The starting design was an antibody Fv modelled against a Nudix hydrolase domain-containing protein from Acinetobacter, with loops from both VH and VL resting on the target. Every structure and outcome described here was computed, and none has been confirmed by experiment.

Target: MSKQFQRDFGVYCCPHIFHKEKPVLVVVRDEDCDWQFLCGNDTDDECHYVGVGHLLDRDTSLEALVNLEKNTGAERDDIEQVWKYFDLA

Starting design: VH: QVQLVQSGAEVKKPGSSVKVSCKASGGAFRLSVFSWVRQAPGQGLEYLGWIKVYYGTTKYNEKFKGRVTITADKSTSTAYMELSSLRSEDTAVYYCARSFGLLLNDANLAYWGQGTMVTVSS VL: DVVMTQSPLSLPVTLGQPASISCRSSQSLLDKFGVTLLYWFQQRPGQSPRRLIFKASNLDSGVPDRFSGSGSGTDFTLKISRVEAEDVGVYYCMQSVQLEPTFGQGTKLEIK

Computed backbone of the complex, before any changes:
């Protein structure tokens, strides 16, 4: 039985992803257990909290990250690359 | 294990500058938020500012009016805080603290260095 | 500027008895997503601060379960169910709802 994101499961995303300007290139599951879906570009604008299903509808490759452990992350250079996993802390 | 090791104690004259280092080990340095906090003798904690290493962006406590500069060097995994135009009231222990994440409110001080005593006296 | 006010500033407690520390903010610490950005730190004598509680009520790893945090909006409480000798120190609350975090004044916990 493989784990799946529930569509309404809340995650943070940067404004560039929310406004569909940039792809998800960095994903972090931090010490506080928050999920952060990021484009890798800085912003002074507030993040958004969305149901993860909205991100999955745009990019099915994000499903691979469902088993990401606390204090770990994944990154890629572009949407065509495989995820490279790392320990956050 | 995340560890933060700060540079040694400093004695400075009024009007000079001090630069305190914070060497980090463990965790993804580039995804760190480094915060600087000070504590004058017998006093509480006072926040100085932070840097998000990934973006290179900083936020400073307005009280210091540009006297504080926070930087990070990815090649040495070291964060720095420089305080200029030192005054006697700047005598304090200076702490670095670290958290991880790229969200605006990720400066939450999860891990702390041992502190660096800076004494400003004439 | 969010002002954080702690009470009491000095808290003498008998070993084994409960302790309660109050923290009040000048503005709500609830972000637009319903998350409370309030943190508690402990500083034992001669040591660096240590984070105890994140997001008002969540214990950090390795923190004894005799510690608990509660509250919402502008009023928060740190409780120790049974004070032990190692709990002596100064306790600080901190907000991170604004871009610049701010600390309370500290509460010094002592054994009487």
């Amino acid at each position: 039985m493989s784990k799946q994101f529930q569509r309404d499961f809340g995650v943070y995303c940067c404004p560039h992803i929310f406004h569909k300007e940039k792809p998800v290139l960095v994903v972090v599951r931090d010490e506080d257990c928050d999920w952060q879906f990021l484009c890798g570009n800085d912003t002074d604008d507030e993040c958004h909290y969305v149901g993860v299903g909205h991100l999955l509808d745009r990019d099915t490759s994000l499903e691979a990250l469902v088993n990401l452990e606390k204090n770990t992350g994944a990154e890629r250079d572009d949407i065509e690359q495989v995820w490279k996993y790392f320990d956050l802390a | 294990q995340v560890q933060l090791v700060q540079s040694g104690a400093e004695v400075k004259k009024p009007g000079s500058s001090v630069k305190v280092s914070c060497k980090a080990s463990g965790g993804a340095f580039r995804l760190s938020v480094f915060s600087w906090v000070r504590q004058a003798p017998g006093q509480g904690l006072e926040y100085l500012g932070w840097i998000k290493v990934y973006y290179g962006t900083t936020k400073y406590n307005e009280k210091f009016k540009g006297r504080v500069t926070i930087t990070a060097d990815k090649s040495t995994s070291t964060a720095y805080m420089e305080l200029s135009s030192l005054r006697s009231e700047d005598t304090a222990v200076y702490y670095c603290a670290r958290s991880f994440g790229l969200l605006l409110n990720d400066a939450n001080l999860a891990y702390w260095g041992q502190g660096t005593m800076v004494t400003v006296s004439s | 500027d969010v002002v954080m006010t702690q009470s009491p500033l000095s808290l003498p407690v008998t070993l084994g008895q409960p302790a309660s520390i109050s923290c009040r903010s000048s503005q709500s610490l609830l972000d637009k997503f319903g998350v409370t950005l309030l943190y508690w730190f402990q500083q034992r004598p001669g040591q660096s601060p240590r984070r105890l509680i994140f997001k008002a009520s969540n214990l950090d790893s390795g923190v004894p379960d005799r510690f608990s945090g509660s509250g919402s909006g502008t009023d928060f409480t740190l409780k120790i169910s049974r004070v032990e000798a190692e709990d002596v120190g100064v306790y600080y609350c901190m907000q991170s709802v604004q871009l610049e975090p701010t600390f309370g004044q500290g509460t010094k916990l002592e054994i009487k």

Numbering runs sequentially along each chain and follows no antibody scheme. CDR-H3 lay against the target's strands, where the backbone of VH L102 hydrogen-bonded to target Q36 and VH L103 nestled against target Y12, Q36 and C47. CDR-H1 covered target F86 and L88 near the C-terminus, while CDR-H2 met the target loop from G40 to D42. On the light-chain side, VL F33 rested on a patch around target Y49, and VL R51, F54 and K55 met the acidic target residues E31, D32 and D34. This design was the first baseline, meaning the best design so far, on which each trial was built and against which it was judged.

Trial 1 made the swap VL Y39N, which was predicted to be harmless. Neither tyrosine nor asparagine held a lasting contact with the target from this CDR-L1 position. Elsewhere, gains and losses appeared to balance: target D32, for example, gave up a salt bridge with VL K55 and took up a hydrogen bond with VH N108. The swap was not kept.

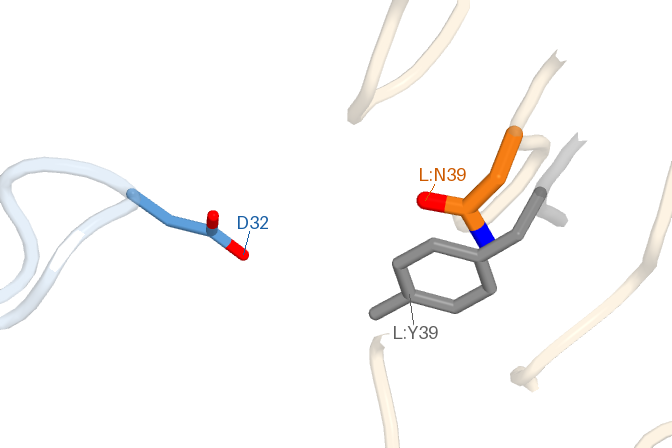
VL Y39N near target D32, with the old side chain in gray, the new one in orange and the target in blue. Dashes in these pictures mark polar contacts in a single prediction; the discussion ignores those that don't recur across predictions.

In trial 2, VL F33V left the modelled interface about as good as before. The phenylalanine in CDR-L1 had spread across target Y12, C47, H48 and Y49, whereas valine reached only Y49. That so much contact could go with so little effect suggests that the ring was not a main support of the interface. The starting design remained the baseline.

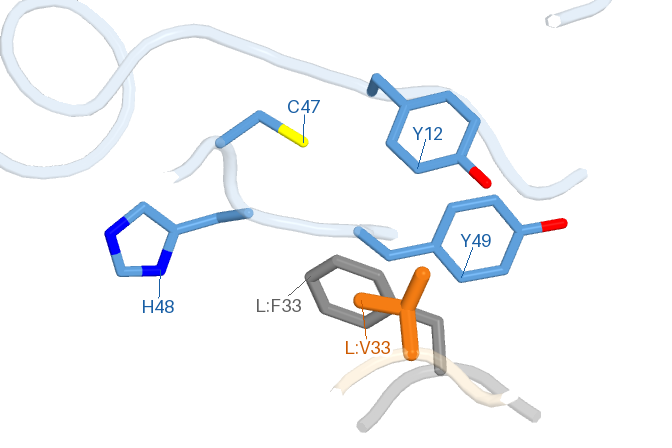
VL F33V beside target Y12, C47, H48 and Y49.

Trial 3 introduced VH L104G, and the modelled interface improved greatly. This CDR-H3 leucine had only grazed target T43, D44 and D45, and glycine only grazed target C47, so direct contacts explain little. Around the site, the backbone of VH F100 gained a hydrogen bond to target Q36 and VH Y54 gained one to the backbone of target G40, although VH T57 lost its bond to target D42. Removing a greasy side chain from a polar, acidic surface, or giving the loop glycine's wider range of backbone angles, may have let the binder settle better. This variant became the baseline.

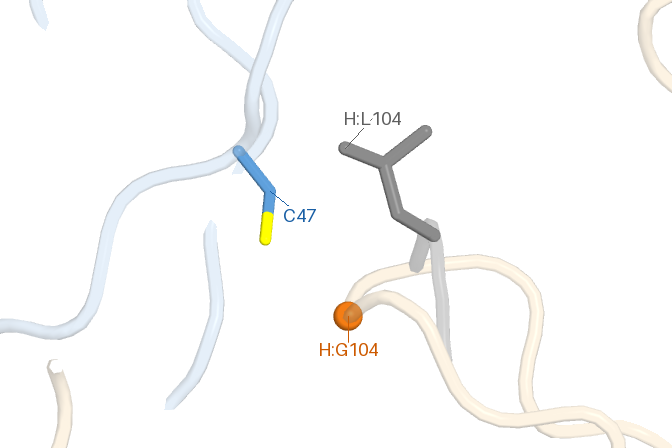
VH L104G near target C47, with the old binder laid onto the new pose.

VH N108T, in trial 4, was predicted to weaken binding sharply. In the baseline, this CDR-H3 asparagine hydrogen-bonded to target E31 and D32, but threonine scarcely reached E31. The backbone bonds from VH F100 and L103 to target Q36 also disappeared. Threonine is polar too, but it is shorter and branches next to the backbone, so it probably could not place a donor where the target's acidic residues needed one. The swap was discarded.

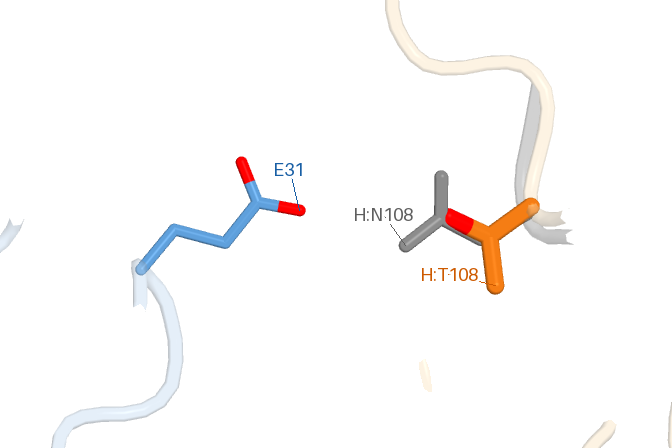
VH N108T near target E31, with the old binder superposed on the new pose.

Trial 5 combined VH G104Y and VH Y111N, both in CDR-H3, and the predicted effect was negative. Tyrosine at VH 104 merely brushed target C47, as glycine had, so its bulk added no real contact. VH Y111 had leaned on target E31 and hydrogen-bonded to target N71, and the shorter asparagine kept neither interaction. Either renewed bulk in the loop or the loss of those contacts could have been responsible, and the baseline stayed as it was.

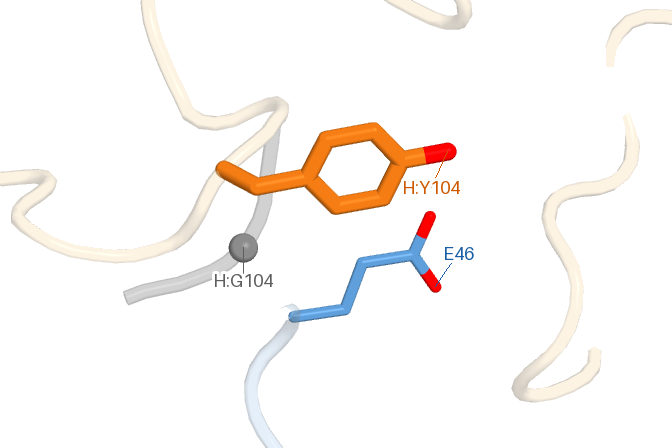
VH G104Y near target E46, with the old binder laid onto the new pose.

With VH Y54T in trial 6, the modelled interface deteriorated. The CDR-H2 tyrosine had lain against target G40 and hydrogen-bonded to its backbone, while threonine made no stable contact. A glycine leaves the main chain exposed, offering a ring a surface to approach closely. Threonine retained a hydroxyl but apparently lacked the reach to use it. The tyrosine was kept.

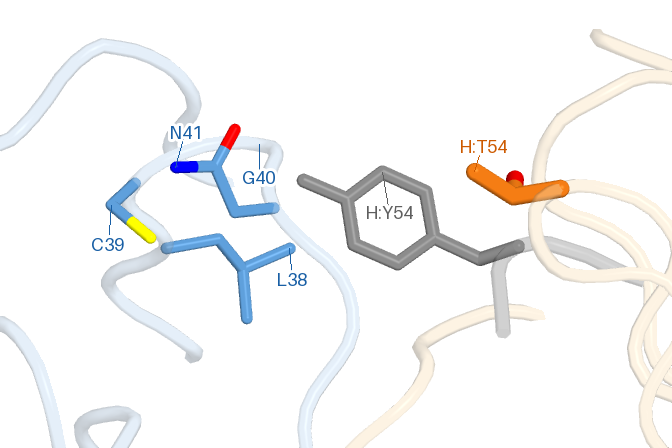
VH Y54T beside target L38, C39, G40 and N41.

Trial 7 tested VH L103S, which was predicted to be harmful. Leucine had fitted among target Y12, C13, Q36, L38 and C47. Serine preserved the backbone hydrogen bond to target Q36 and still touched Y12 and Q36, but it lost the cysteines and L38. This largely nonpolar patch seems to need a hydrophobic side chain big enough to cover it, even when the backbone bond is intact. The baseline kept its leucine.

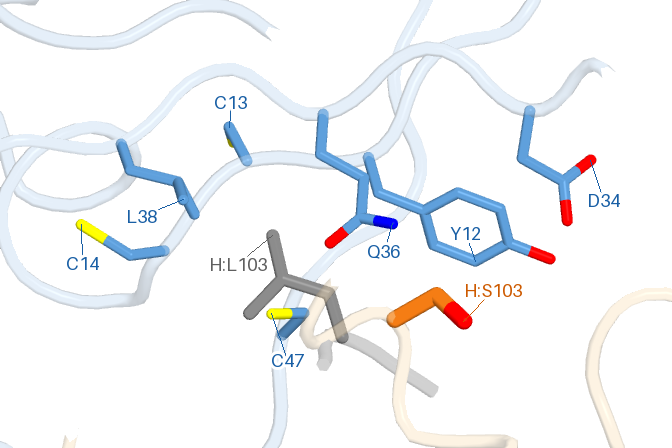
VH L103S among target Y12, C13, C14, D34, Q36, L38 and C47.

The swaps in trial 8, VH Y55T and VH N108G, were together predicted to weaken binding. Threonine at VH 55 still met target D42 and T43, as tyrosine had. Glycine at VH 108 lost the hydrogen bonds to target E31 and D32, and the backbone bond from VH F100 to target Q36 went too. The resemblance to trial 4 points toward VH 108, although this pair did not separate the two effects. Neither swap was carried forward.

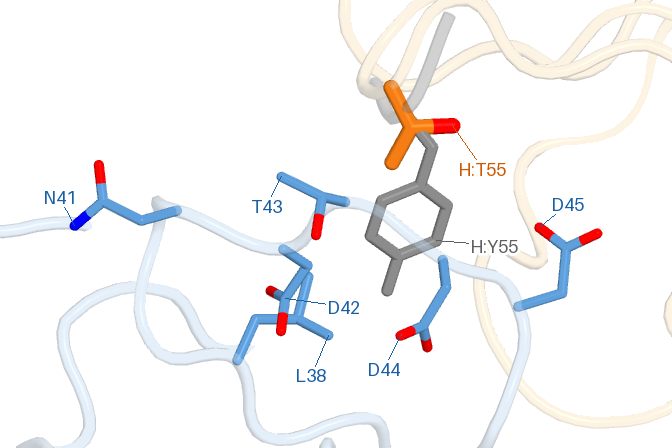
VH Y55T with target L38, N41, D42, T43, D44 and D45.

For VH A110K, in trial 9, the predicted effect was strongly negative. The small CDR-H3 alanine had sat against target E31, whereas lysine hardly touched that residue and formed no salt bridge. Farther away, VH A28 lost its packing against target F86 and L88, and VH Y54 lost its bond to target G40. A positive charge beside a glutamate looks attractive, but the long side chain probably did not fit here and disturbed the wider pose. Alanine was retained.

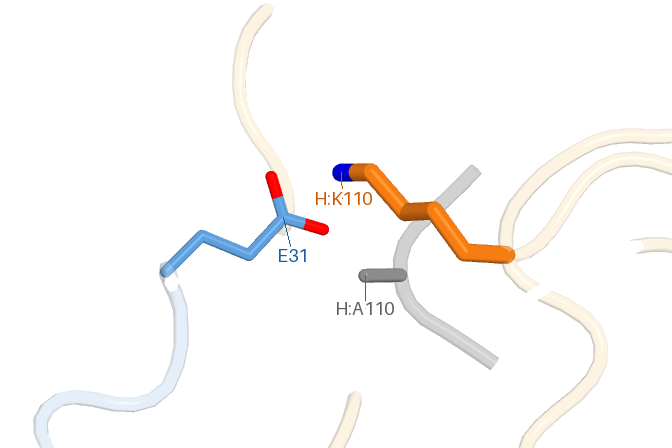
VH A110K beside target E31.

Trial 10 made the swap VH N108R, which was predicted to strengthen binding. In place of asparagine's hydrogen bonds to target E31 and D32, arginine formed salt bridges with target D30, D32 and D34 and lay along D32. Its long arm ends in a broad, positively charged guanidinium group, well suited to a cluster of carboxylates. Together with the threonine and glycine variants, this suggests that the position rewarded a donor able to reach the acids, especially a charged one. VH R108 joined VH G104 in the baseline.

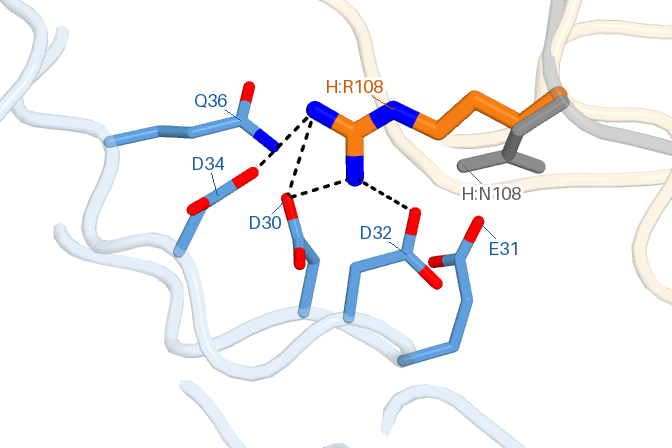
VH N108R with target D30, E31, D32, D34 and Q36.

In trial 11, VH G27K made the modelled interface deteriorate. The CDR-H1 glycine had skimmed target D87, L88 and A89, and lysine skimmed only A89. The clearer losses were nearby: VH A28 gave up its contact with target F86 and its backbone bond with target L88, and VH L31 also left L88. Glycine may have allowed the loop shape that held these residues against the target's C-terminus, and it stayed in the baseline.

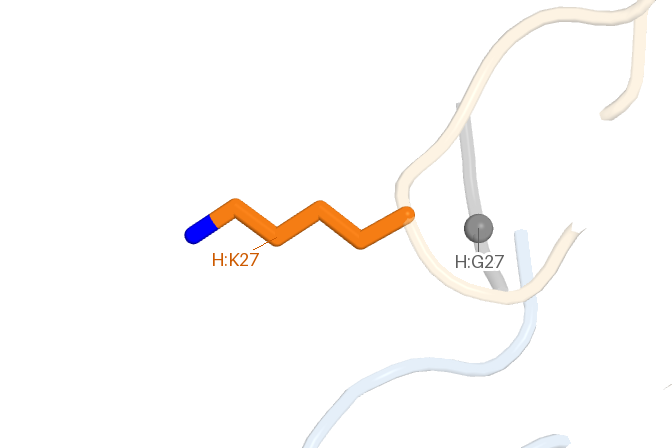
VH G27K with the old binder laid onto the new pose and no target residue close enough to be drawn.

VL F54Q, the swap in trial 12, was predicted to be harmful. Both side chains rested on target D32 from this framework position. Elsewhere, VH R108 traded its salt bridge with target D34 for one with E31, and VH G27 gained a backbone bond with target A89. These contacts do not clearly explain the result, though a rigid ring may have supported this part of the interface better than a flexible amide. The swap was dropped.

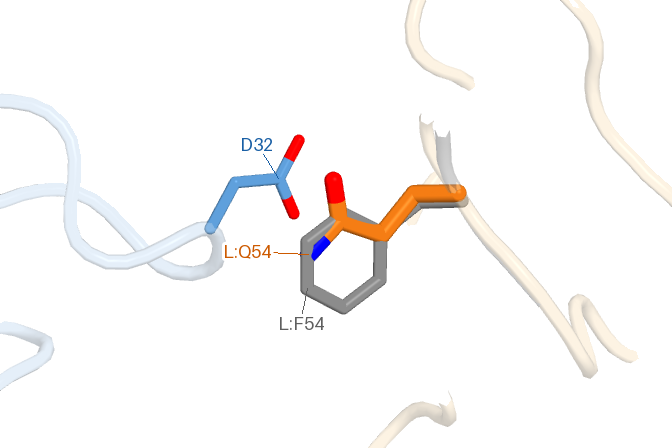
VL F54Q beside target D32.

Trial 13 paired VH T57S with VL F54Y, and the modelled interface deteriorated greatly. Serine in CDR-H2 made a hydrogen bond to target D42, where threonine had only brushed T43, and the new VL tyrosine met target D32 just as phenylalanine had. However, VH Y54 lost its bond to the backbone of target G40, and VH Y55 lost touch with target T43. A shift in CDR-H2 may have contributed, but the contacts leave the size of the decline unexplained, and neither swap can be singled out. The baseline was unchanged.

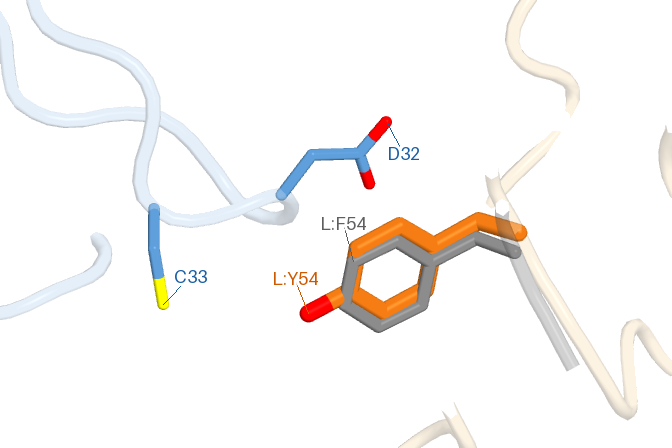
VL F54Y beside target D32 and C33.

In trial 14, VH L31I accompanied VL F54Y, with a negative predicted effect. Each new residue kept the old partners, target F86 and L88 for VH 31 and target D32 for VL 54. Amid some gains elsewhere, VH L103 lost its contact with target C13 and its backbone bond to target Q36. Both pairs containing VL F54Y had now fared poorly, which casts suspicion on the added hydroxyl, but that swap was never tested alone. This pair was also set aside.

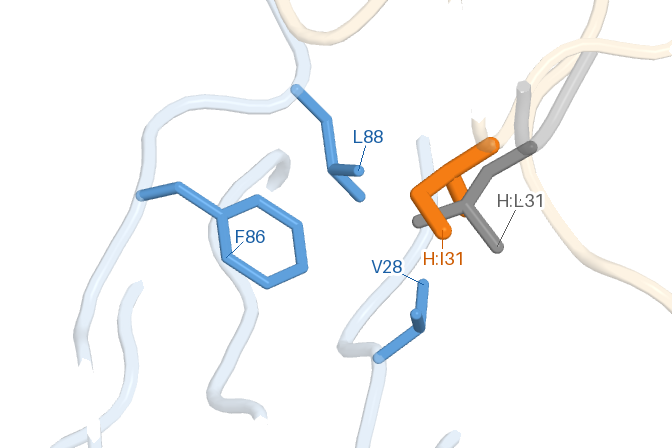
VH L31I near target V28, F86 and L88.

Trial 15 brought together VH L31Y and VH F100E, and the pair was predicted to be helpful. Leucine at VH 31 had touched target F86 and L88. Tyrosine kept F86, exchanged L88 for target V26 and hydrogen-bonded to target E75, a suitable use of a ring with a polar tip. At VH 100, glutamate preserved phenylalanine's backbone bonds to target E31 and Q36 and its contacts with E31 and L88. It let go of target A89, but met target D30 and N71 and added hydrogen bonds to N71 and the backbone of E31. The new bonds from the two swaps may have outweighed the repulsion between VH E100 and target E31, though the credit cannot be divided between them. Both were carried forward.

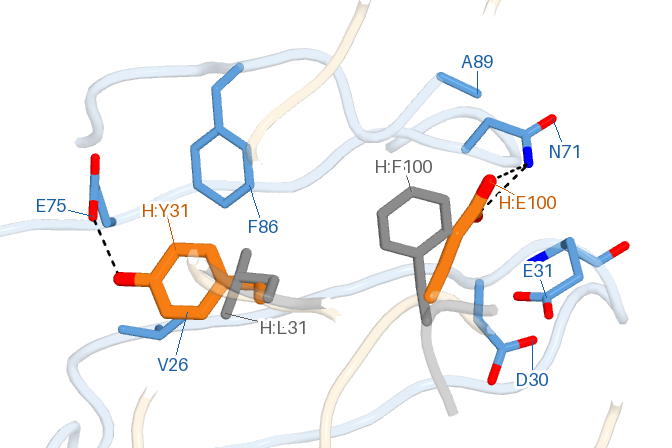
VH F100E and VH L31Y with target V26, D30, E31, N71, E75, F86 and A89.

The best design overall was the variant from trial 15, carrying VH L31Y, F100E, L104G and N108R with an unchanged VL. Its interface was modelled with confidence and ranked far above that of the starting design.

Final design: VH: QVQLVQSGAEVKKPGSSVKVSCKASGGAFRYSVFSWVRQAPGQGLEYLGWIKVYYGTTKYNEKFKGRVTITADKSTSTAYMELSSLRSEDTAVYYCARSEGLLGNDARLAYWGQGTMVTVSS VL: DVVMTQSPLSLPVTLGQPASISCRSSQSLLDKFGVTLLYWFQQRPGQSPRRLIFKASNLDSGVPDRFSGSGSGTDFTLKISRVEAEDVGVYYCMQSVQLEPTFGQGTKLEIK

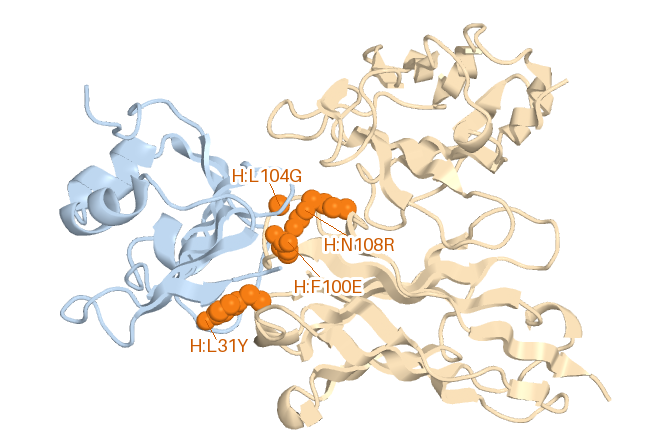
The whole final complex, with the target in pale blue, the binder in pale orange and the side chains that differ from the start as orange spheres.

Against this target, the predictions favored an interface carried mainly by CDR-H3. They preferred a sizeable hydrophobic side chain at VH 103 for the patch around target Y12, L38 and C47, glycine beside it at VH 104, and a loop backbone able to hydrogen-bond to target Q36. The target's acidic stretch from D30 to D34 was best met by arginine at VH 108, with a small alanine at VH 110 and phenylalanine at VL 54. Toward the edges, they favored tyrosine at VH 54 to reach target G40 and glycine at VH 27 beside the target's C-terminus. Tyrosine at VH 31 and glutamate at VH 100 were favored as a pair, and the case for keeping VH Y111 likewise rested on a double swap.

The predictions disfavored shortening the side chains at VH 54, 103 and 108, adding bulk at VH 27, 104 or 110, and placing glutamine at VL 54, while the swaps tried at VL 33 and 39 made little difference. Even on this acidic surface, positive charge was predicted to strengthen binding only where the side chain was placed to form salt bridges.